# Designing a minibinder against an extracellular Levilactobacillus protein

The starting design is an 81-residue, three-helix minibinder for an extracellular protein from Levilactobacillus, possibly a single domain of it. All structures here, and every gain, loss or neutral effect, are computed rather than measured.

Target sequence: MKFKNIWWLALVSLGLIGGGYALNSSQSAQAKTRYTTKTTPVKARGTWYSRTAWAGKMVIQKHAVRWYQQTNGKWQLAHQLKGKKLVVRHDKRQNHAVFGFFTPKQKYDDFSYLTTEKVDGKRTAALVNLNGYTYYHTMPLARAAD

Starting binder: ERAGRAERDVESMIRRLRTRDRDDEEFSRALDEAISALERLLEFLRELRERGIPVSRELVAAIDAFLIGIGAGVNAYDASL

A model of the two together, with the target as the first chain:
Amino acid sequence: MKFKNIWWLALVSLGLIGGGYALNSSQSAQAKTRYTTKTTPVKARGTWYSRTAWAGKMVIQKHAVRWYQQTNGKWQLAHQLKGKKLVVRHDKRQNHAVFGFFTPKQKYDDFSYLTTEKVDGKRTAALVNLNGYTYYHTMPLARAAD
Amino acid sequence: ERAGRAERDVESMIRRLRTRDRDDEEFSRALDEAISALERLLEFLRELRERGIPVSRELVAAIDAFLIGIGAGVNAYDASL
């Protein structure tokens, strides 16, 4: 299926110029630990907040994941995956059990893992995305960790 | 701090876009243009930091809106699959 609406292409190119770039996609030993489920990891369920504006707020439920972003000071639903449109992919990266939330047809690296971080001297649950942003269970914790 | 977060968020979006598959030619071109734009933005932000020029709240909001727009475009593509 082709990308039918390319209006965001026009937004991106408004004051910008294409340049040279290198594409590098590599996969290693991933076949051993890759599997999919229809349900989210139990320990990941709940509400998560990030200081990264486009990541925003993420609510993980057994069969649904919802992402919200702040617009004009209010949380608004930006994206969701639920029911048949939710596939949970699992892998192992850098000695972490990682997971990601996708539609059945999506094939890209958007994986996270659960860990504990020290935030203001207190062990705090964190959900770390491998693309370089982190969620915490409250916005005050996300601000403190920043 | 405000400037540091903006730089990190731009870097994180670049990484996210670089992980996307390139099966669709139109989407692949859109990703390349977005990455190029973000790399120029990142260079600009680093220049401001090196010169000690503060990044205004208004500029950070514009960057946030730009990043949100890119994410929305990716989400729209994914919904079309």

On binder helix 1, Arg8 forms a salt bridge with target Asp146, Asp9 hydrogen-bonds to Thr52, and Ser12 to the backbone of Asn131 and Gly132. Binder Met13 and Arg16, with Leu67 and Ile68 from helix 3, surround target Trp54. Further along helix 3, Asn75 rests against target His79 and Asp78 hydrogen-bonds to Gln106. Helix 2 meets target Trp8 through Ala30.

Each round makes one binder substitution in the template, the best design so far, and is judged against it.

## Polar contacts of helices 1 and 3

Round 1, Asp78Gln, gives a large predicted loss. The original aspartate hydrogen-bonds to target Gln106, whereas the variant cannot be placed reliably on the target. Glutamine can also form hydrogen bonds, so its extra length or lack of charge may be responsible.

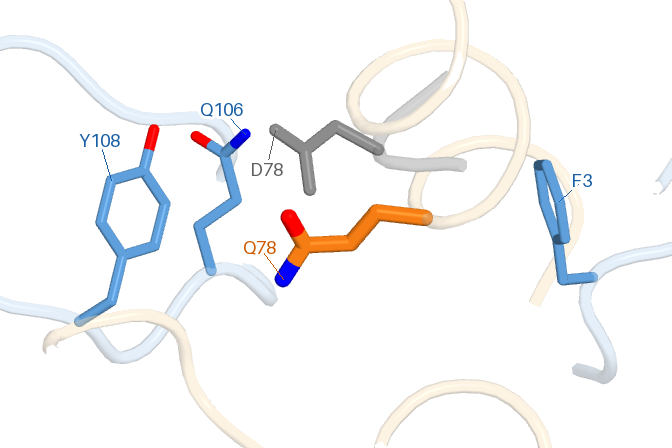
Asp78Gln overlaid on the template pose near target Phe3, Gln106 and Tyr108, with the old side chain gray, the new one orange and target residues blue. In every panel, a dashed line is a polar contact in that particular model; the text follows the consensus of the predictions, so the two can differ.

In round 2, Ser12Asp is predicted to bind far worse. The serine hydroxyl reaches the backbone of target Asn131 and Gly132, and with aspartate no dependable binding mode emerges. A bulkier, charged group plausibly fits poorly so close to the target's main chain.

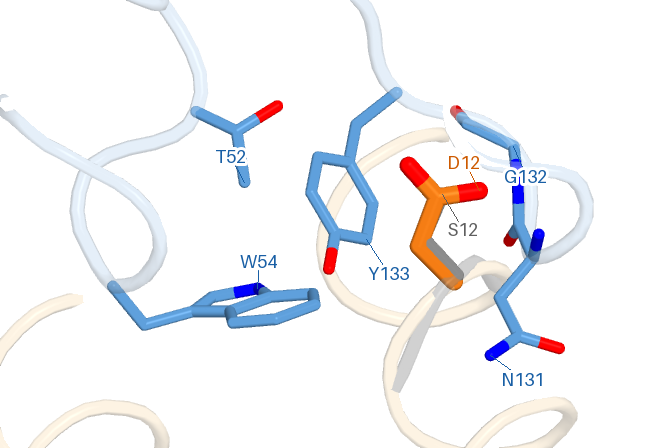
Ser12Asp overlaid on the template pose beside target Trp54, Asn131 and Gly132.

Round 3 tries Arg5Asn and leaves predicted binding about the same. Arginine lies near the similarly charged target Arg51; asparagine makes no lasting contact, while binder Ser12 gains packing against Trp54. The apparent repulsion seems to cost little, and the template stays.

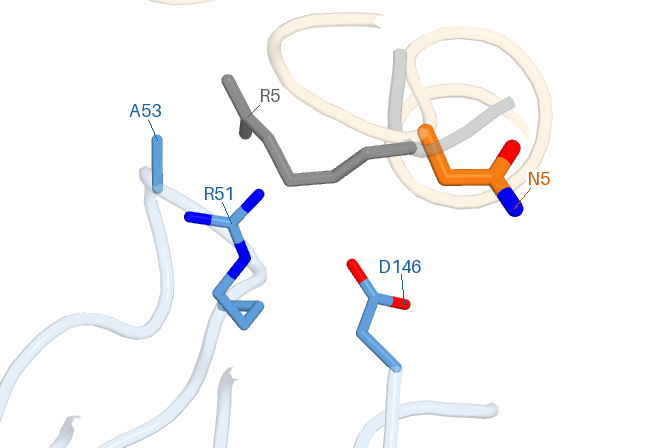
Arg5Asn near target Arg51, Ala53 and Asp146.

## Nonpolar surfaces and the flanks of helices 2 and 3

With Ile68Arg in round 4, the modelled interface deteriorates sharply. Isoleucine lies against target Trp54 and Gln69, but the arginine variant has no well-defined placement. A long, charged chain is probably a poor replacement for compact hydrocarbon here.

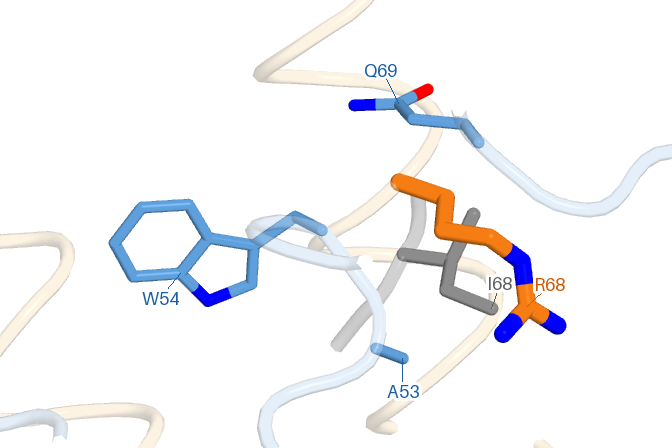
Ile68Arg with target Ala53, Trp54 and Gln69.

Leu31Phe, in round 5, is expected to reduce affinity. Leucine on helix 2 only grazes target Trp8, and phenylalanine finds no stable partner. The binder moves and its Asp78 gains packing on Tyr108. The larger ring may disturb the helical bundle, though the contacts do not establish this.

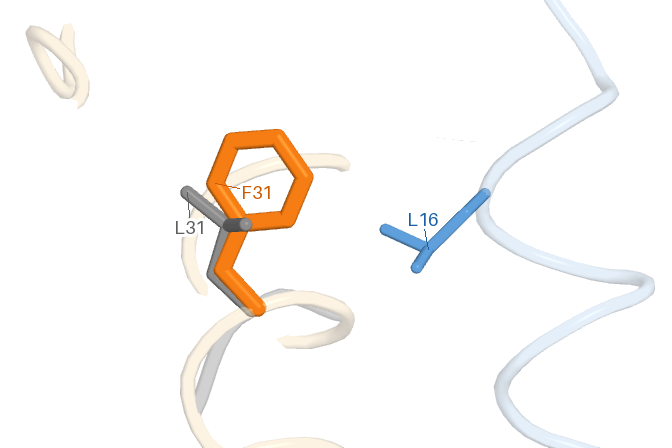
Leu31Phe near target Leu16, with the old binder overlaid on the new pose.

Round 6 tests Asp78Val, a large predicted loss. Valine cannot supply the side-chain hydrogen bond to target Gln106, and the complex becomes uncertain. Together with the glutamine result, this suggests a preference for a short carboxylate.

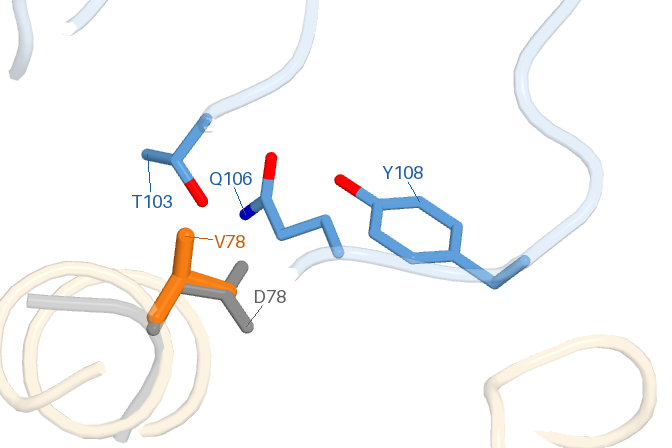
Asp78Val overlaid on the template pose near target Thr103, Gln106 and Tyr108.

After Phe66Thr in round 7, the design is predicted to bind much worse. The phenylalanine merely brushes target Leu11, yet threonine leaves no reliable docking arrangement. So light a contact hardly explains this; a small, β-branched residue may weaken helix 3 or its packing within the binder.

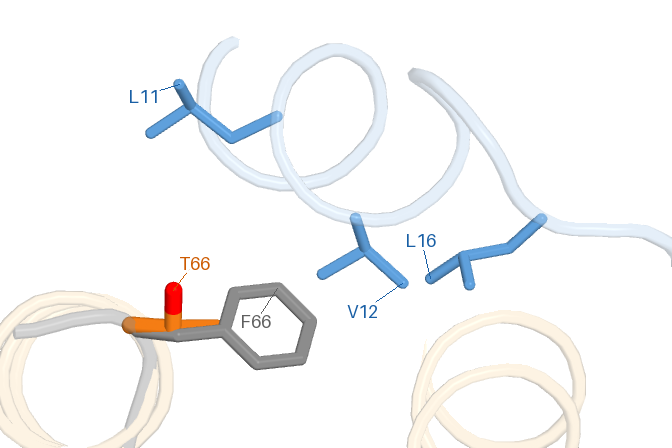
Phe66Thr overlaid on the template pose near target Leu11, Val12 and Leu16.

Round 8, Asp32Trp, is predicted to be roughly neutral. Neither side chain consistently reaches the target, although the binder shifts and its Arg40 meets target Leu16. The added aromatic surface apparently has nothing to cover, and it is not kept.

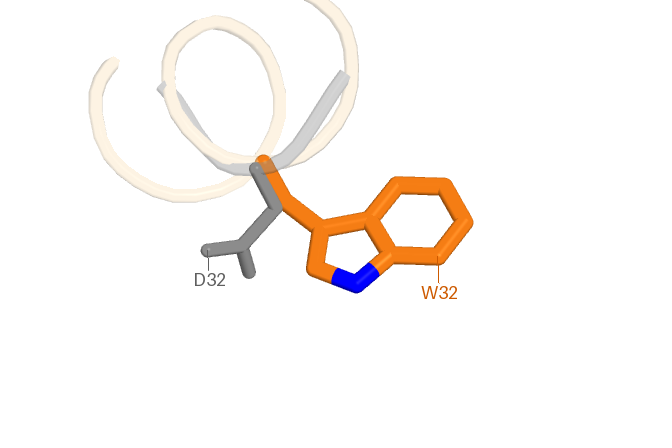
Asp32Trp with the old binder overlaid on the new pose and no target residue close enough to draw.

## The target strands around His79

Round 9 introduces Asn75Phe, and the modelled interface improves greatly. Asparagine touches only target His79, whereas phenylalanine spreads across Trp67, Ala78 and His79. A broad nonpolar ring likely suits this partly aromatic strand surface better than a small amide.

As the binder resettles, its Asp21 hydrogen-bonds to the backbone of target Lys107, and its Ile68 backbone to Gln69. Binder Ser12 trades its hydrogen bond to Gly132 for packing. The Phe75 variant becomes the template.

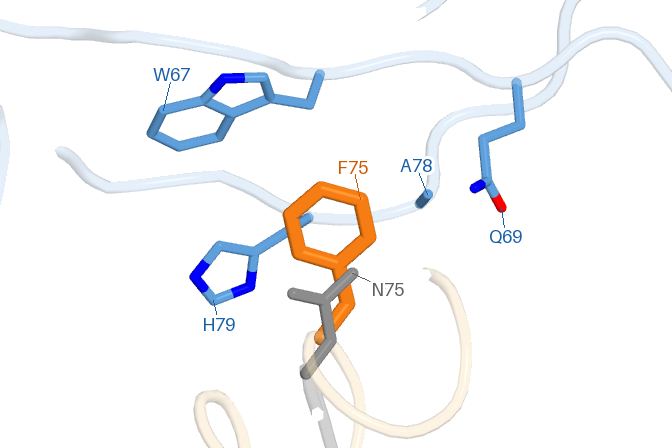
Asn75Phe against target Trp67, Gln69, Ala78 and His79.

## Around Trp54 and the target's N-terminal segment

Ser12His brings a predicted loss in round 10. Histidine keeps serine's packing on target Gly132 and adds a backbone hydrogen bond there, while binder Phe75 gains contact with Gln69. However, the binder shifts, breaking its Asp9 bond to Thr52 and its Ile68 packing on Gln69. Making room for the ring seems to cost more than the new contacts return.

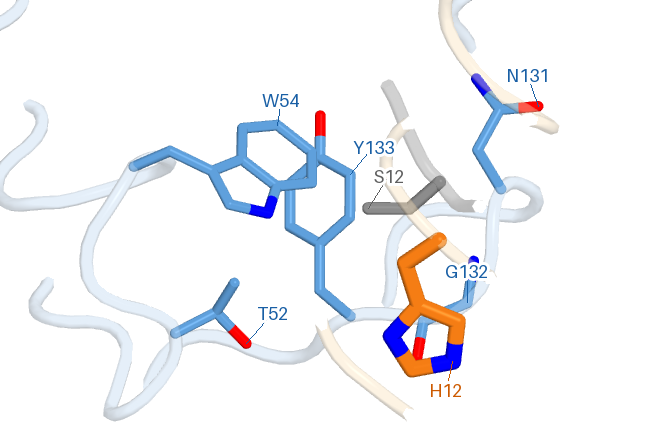
Ser12His among target Thr52, Trp54, Asn131 and Gly132.

In round 11, Met13Leu is expected to enhance affinity. Both side chains pack against target Trp54, but with leucine the binder repositions. Its Asp9 gains hydrogen bonds to the Ala53 backbone and, through its own backbone, to Trp54. Binder Ser12 also bonds to Trp54, while Ile68 leaves that ring. The shorter, less flexible leucine may seat helix 1 better for these polar contacts, and it is carried forward.

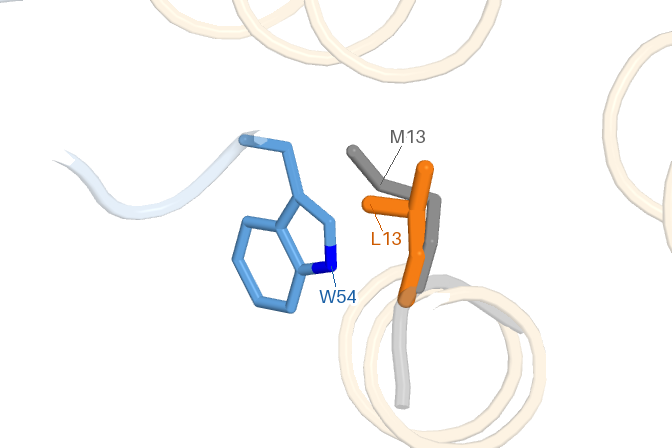
Met13Leu beside target Trp54.

Round 12, Ser36Ala, leaves the modelled interface about as good as before. Serine on helix 2 skims target Gly19, and alanine makes no persistent contact. The bonds from binder Asp9 to Ala53 and Ser12 to Trp54 disappear, which cautions against crediting them alone for leucine's predicted gain. The template keeps Ser36.

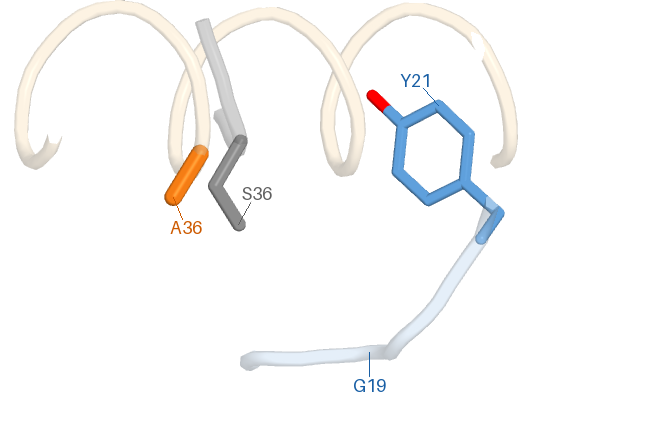
Ser36Ala near target Gly19 and Tyr21.

With Ser12Trp in round 13, the binder is predicted to bind far worse. Serine now hydrogen-bonds to target Trp54 and rests on Gly132; the tryptophan variant yields no trustworthy placement. Aspartate, histidine and tryptophan are all larger than serine, so limited space is a plausible shared explanation.

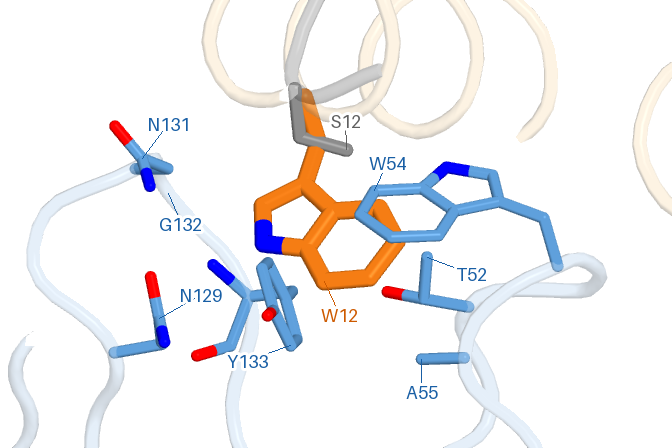
Ser12Trp overlaid on the template pose among target Trp54, Asn131, Gly132 and Tyr133.

Round 14 makes Ile70Trp, and the modelled interface deteriorates markedly. Neither residue holds a steady target contact, but the binder moves. Its Thr19 and Asp21 gain contacts along the target loop from Lys107 to Asp109. Meanwhile, binder Ser12 leaves Gly132, Arg16 loses a hydrogen bond to Tyr133, and Phe75 loses packing on Gln69. The bulky indole probably acts indirectly, displacing better-placed residues.

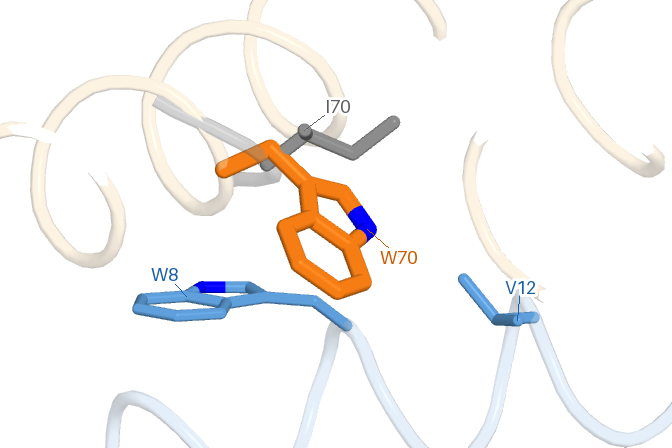
Ile70Trp near target Trp8 and Val12.

Gly71Gln, in round 15, gives a predicted gain. Glycine scarcely reaches target Gln69, while glutamine extends onto Trp54 as the binder adjusts. It likely fills open space beside the indole, and replacing glycine may also steady helix 3. Gln71 joins Leu13 and Phe75 in the template.

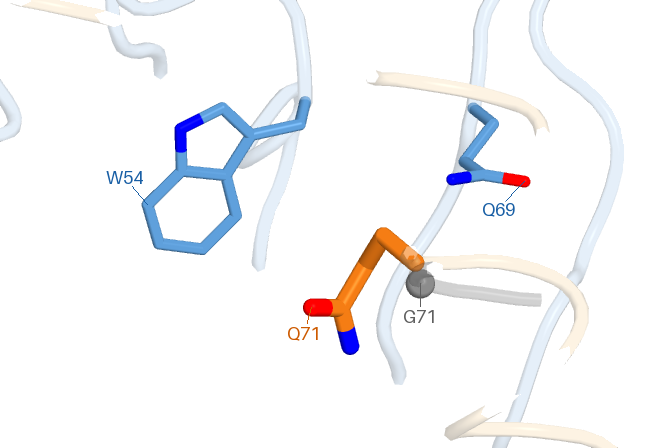
Gly71Gln with target Trp54 and Gln69.

In round 16, Ala72Leu is expected to reduce affinity substantially. Alanine lightly touches target Gln69, and leucine keeps no regular contact. The binder shifts, and Gln69 loses both its hydrogen bond to the binder's Ile68 backbone and its packing with Phe75. A small side chain here probably lets helix 3 lie close to the strand.

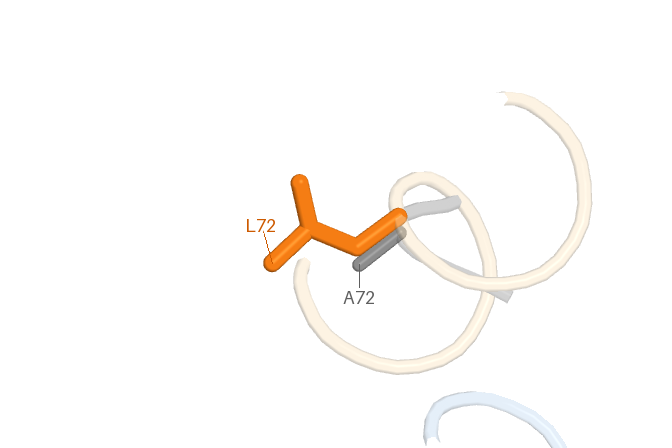
Ala72Leu with the old binder overlaid on the new pose and no target residue close enough to draw.

Round 17, Glu26Lys, produces essentially no predicted change. The binder moves, but neither residue on helix 2 steadily engages the target, consistent with indifference to the charge reversal. The template stands.

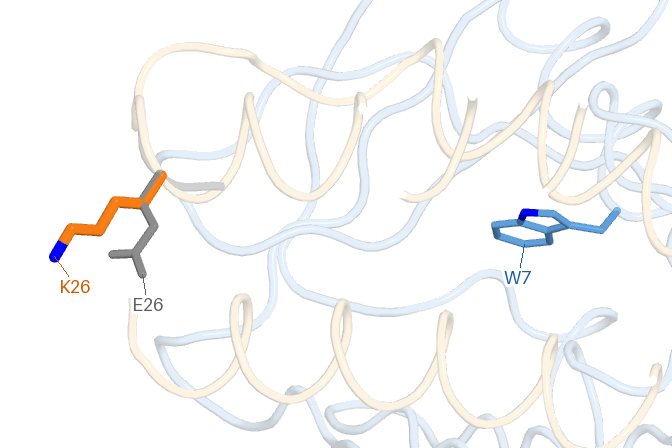
Glu26Lys near target Trp7.

## The resulting interface

The best design carries Met13Leu/Gly71Gln/Asn75Phe. It is predicted to bind far better than the start, with a confidently modelled interface.

Final binder: ERAGRAERDVESLIRRLRTRDRDDEEFSRALDEAISALERLLEFLRELRERGIPVSRELVAAIDAFLIGIQAGVFAYDASL

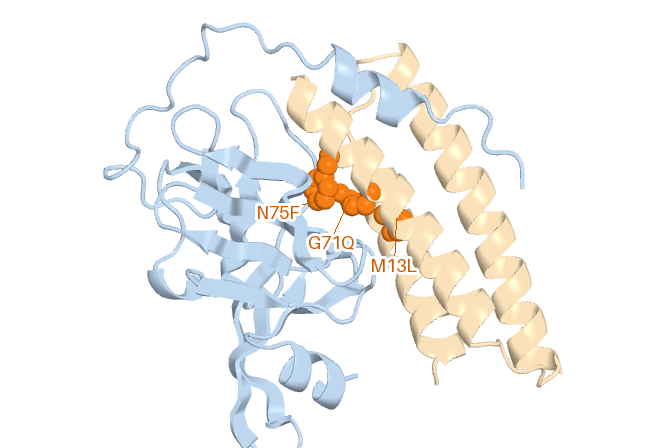
The whole final complex, with the target pale blue, the binder pale orange and side chains that differ from the start as orange spheres.

## What the target wants from a binder

The predictions favor close packing around target Trp54, supplied by binder Leu13, Arg16, Leu67 and Gln71, and an aromatic ring at binder position 75 across target Trp67, Gln69, Ala78 and His79. They also favor small residues at binder positions 12 and 72, compact nonpolar Ile68 against Gln69, and Asp78 bonded to Gln106. Binder Phe66 and Ile70, which finish against target Phe3 and Trp8 respectively, appear worth retaining.

The final model also has salt bridges from binder Arg8 to target Asp146 and from Arg16 to Asp110, though no substitution tests them directly. Binder positions 5, 26, 32 and 36 tolerate the changes tried, without predicted benefit.

The models argue against extra bulk at binder positions 12, 31, 70 and 72, arginine at 68, threonine at 66, and glutamine or valine at 78. Larger side chains are favored where they reach open target surface, as at 71 and 75, without dislodging the surrounding contacts.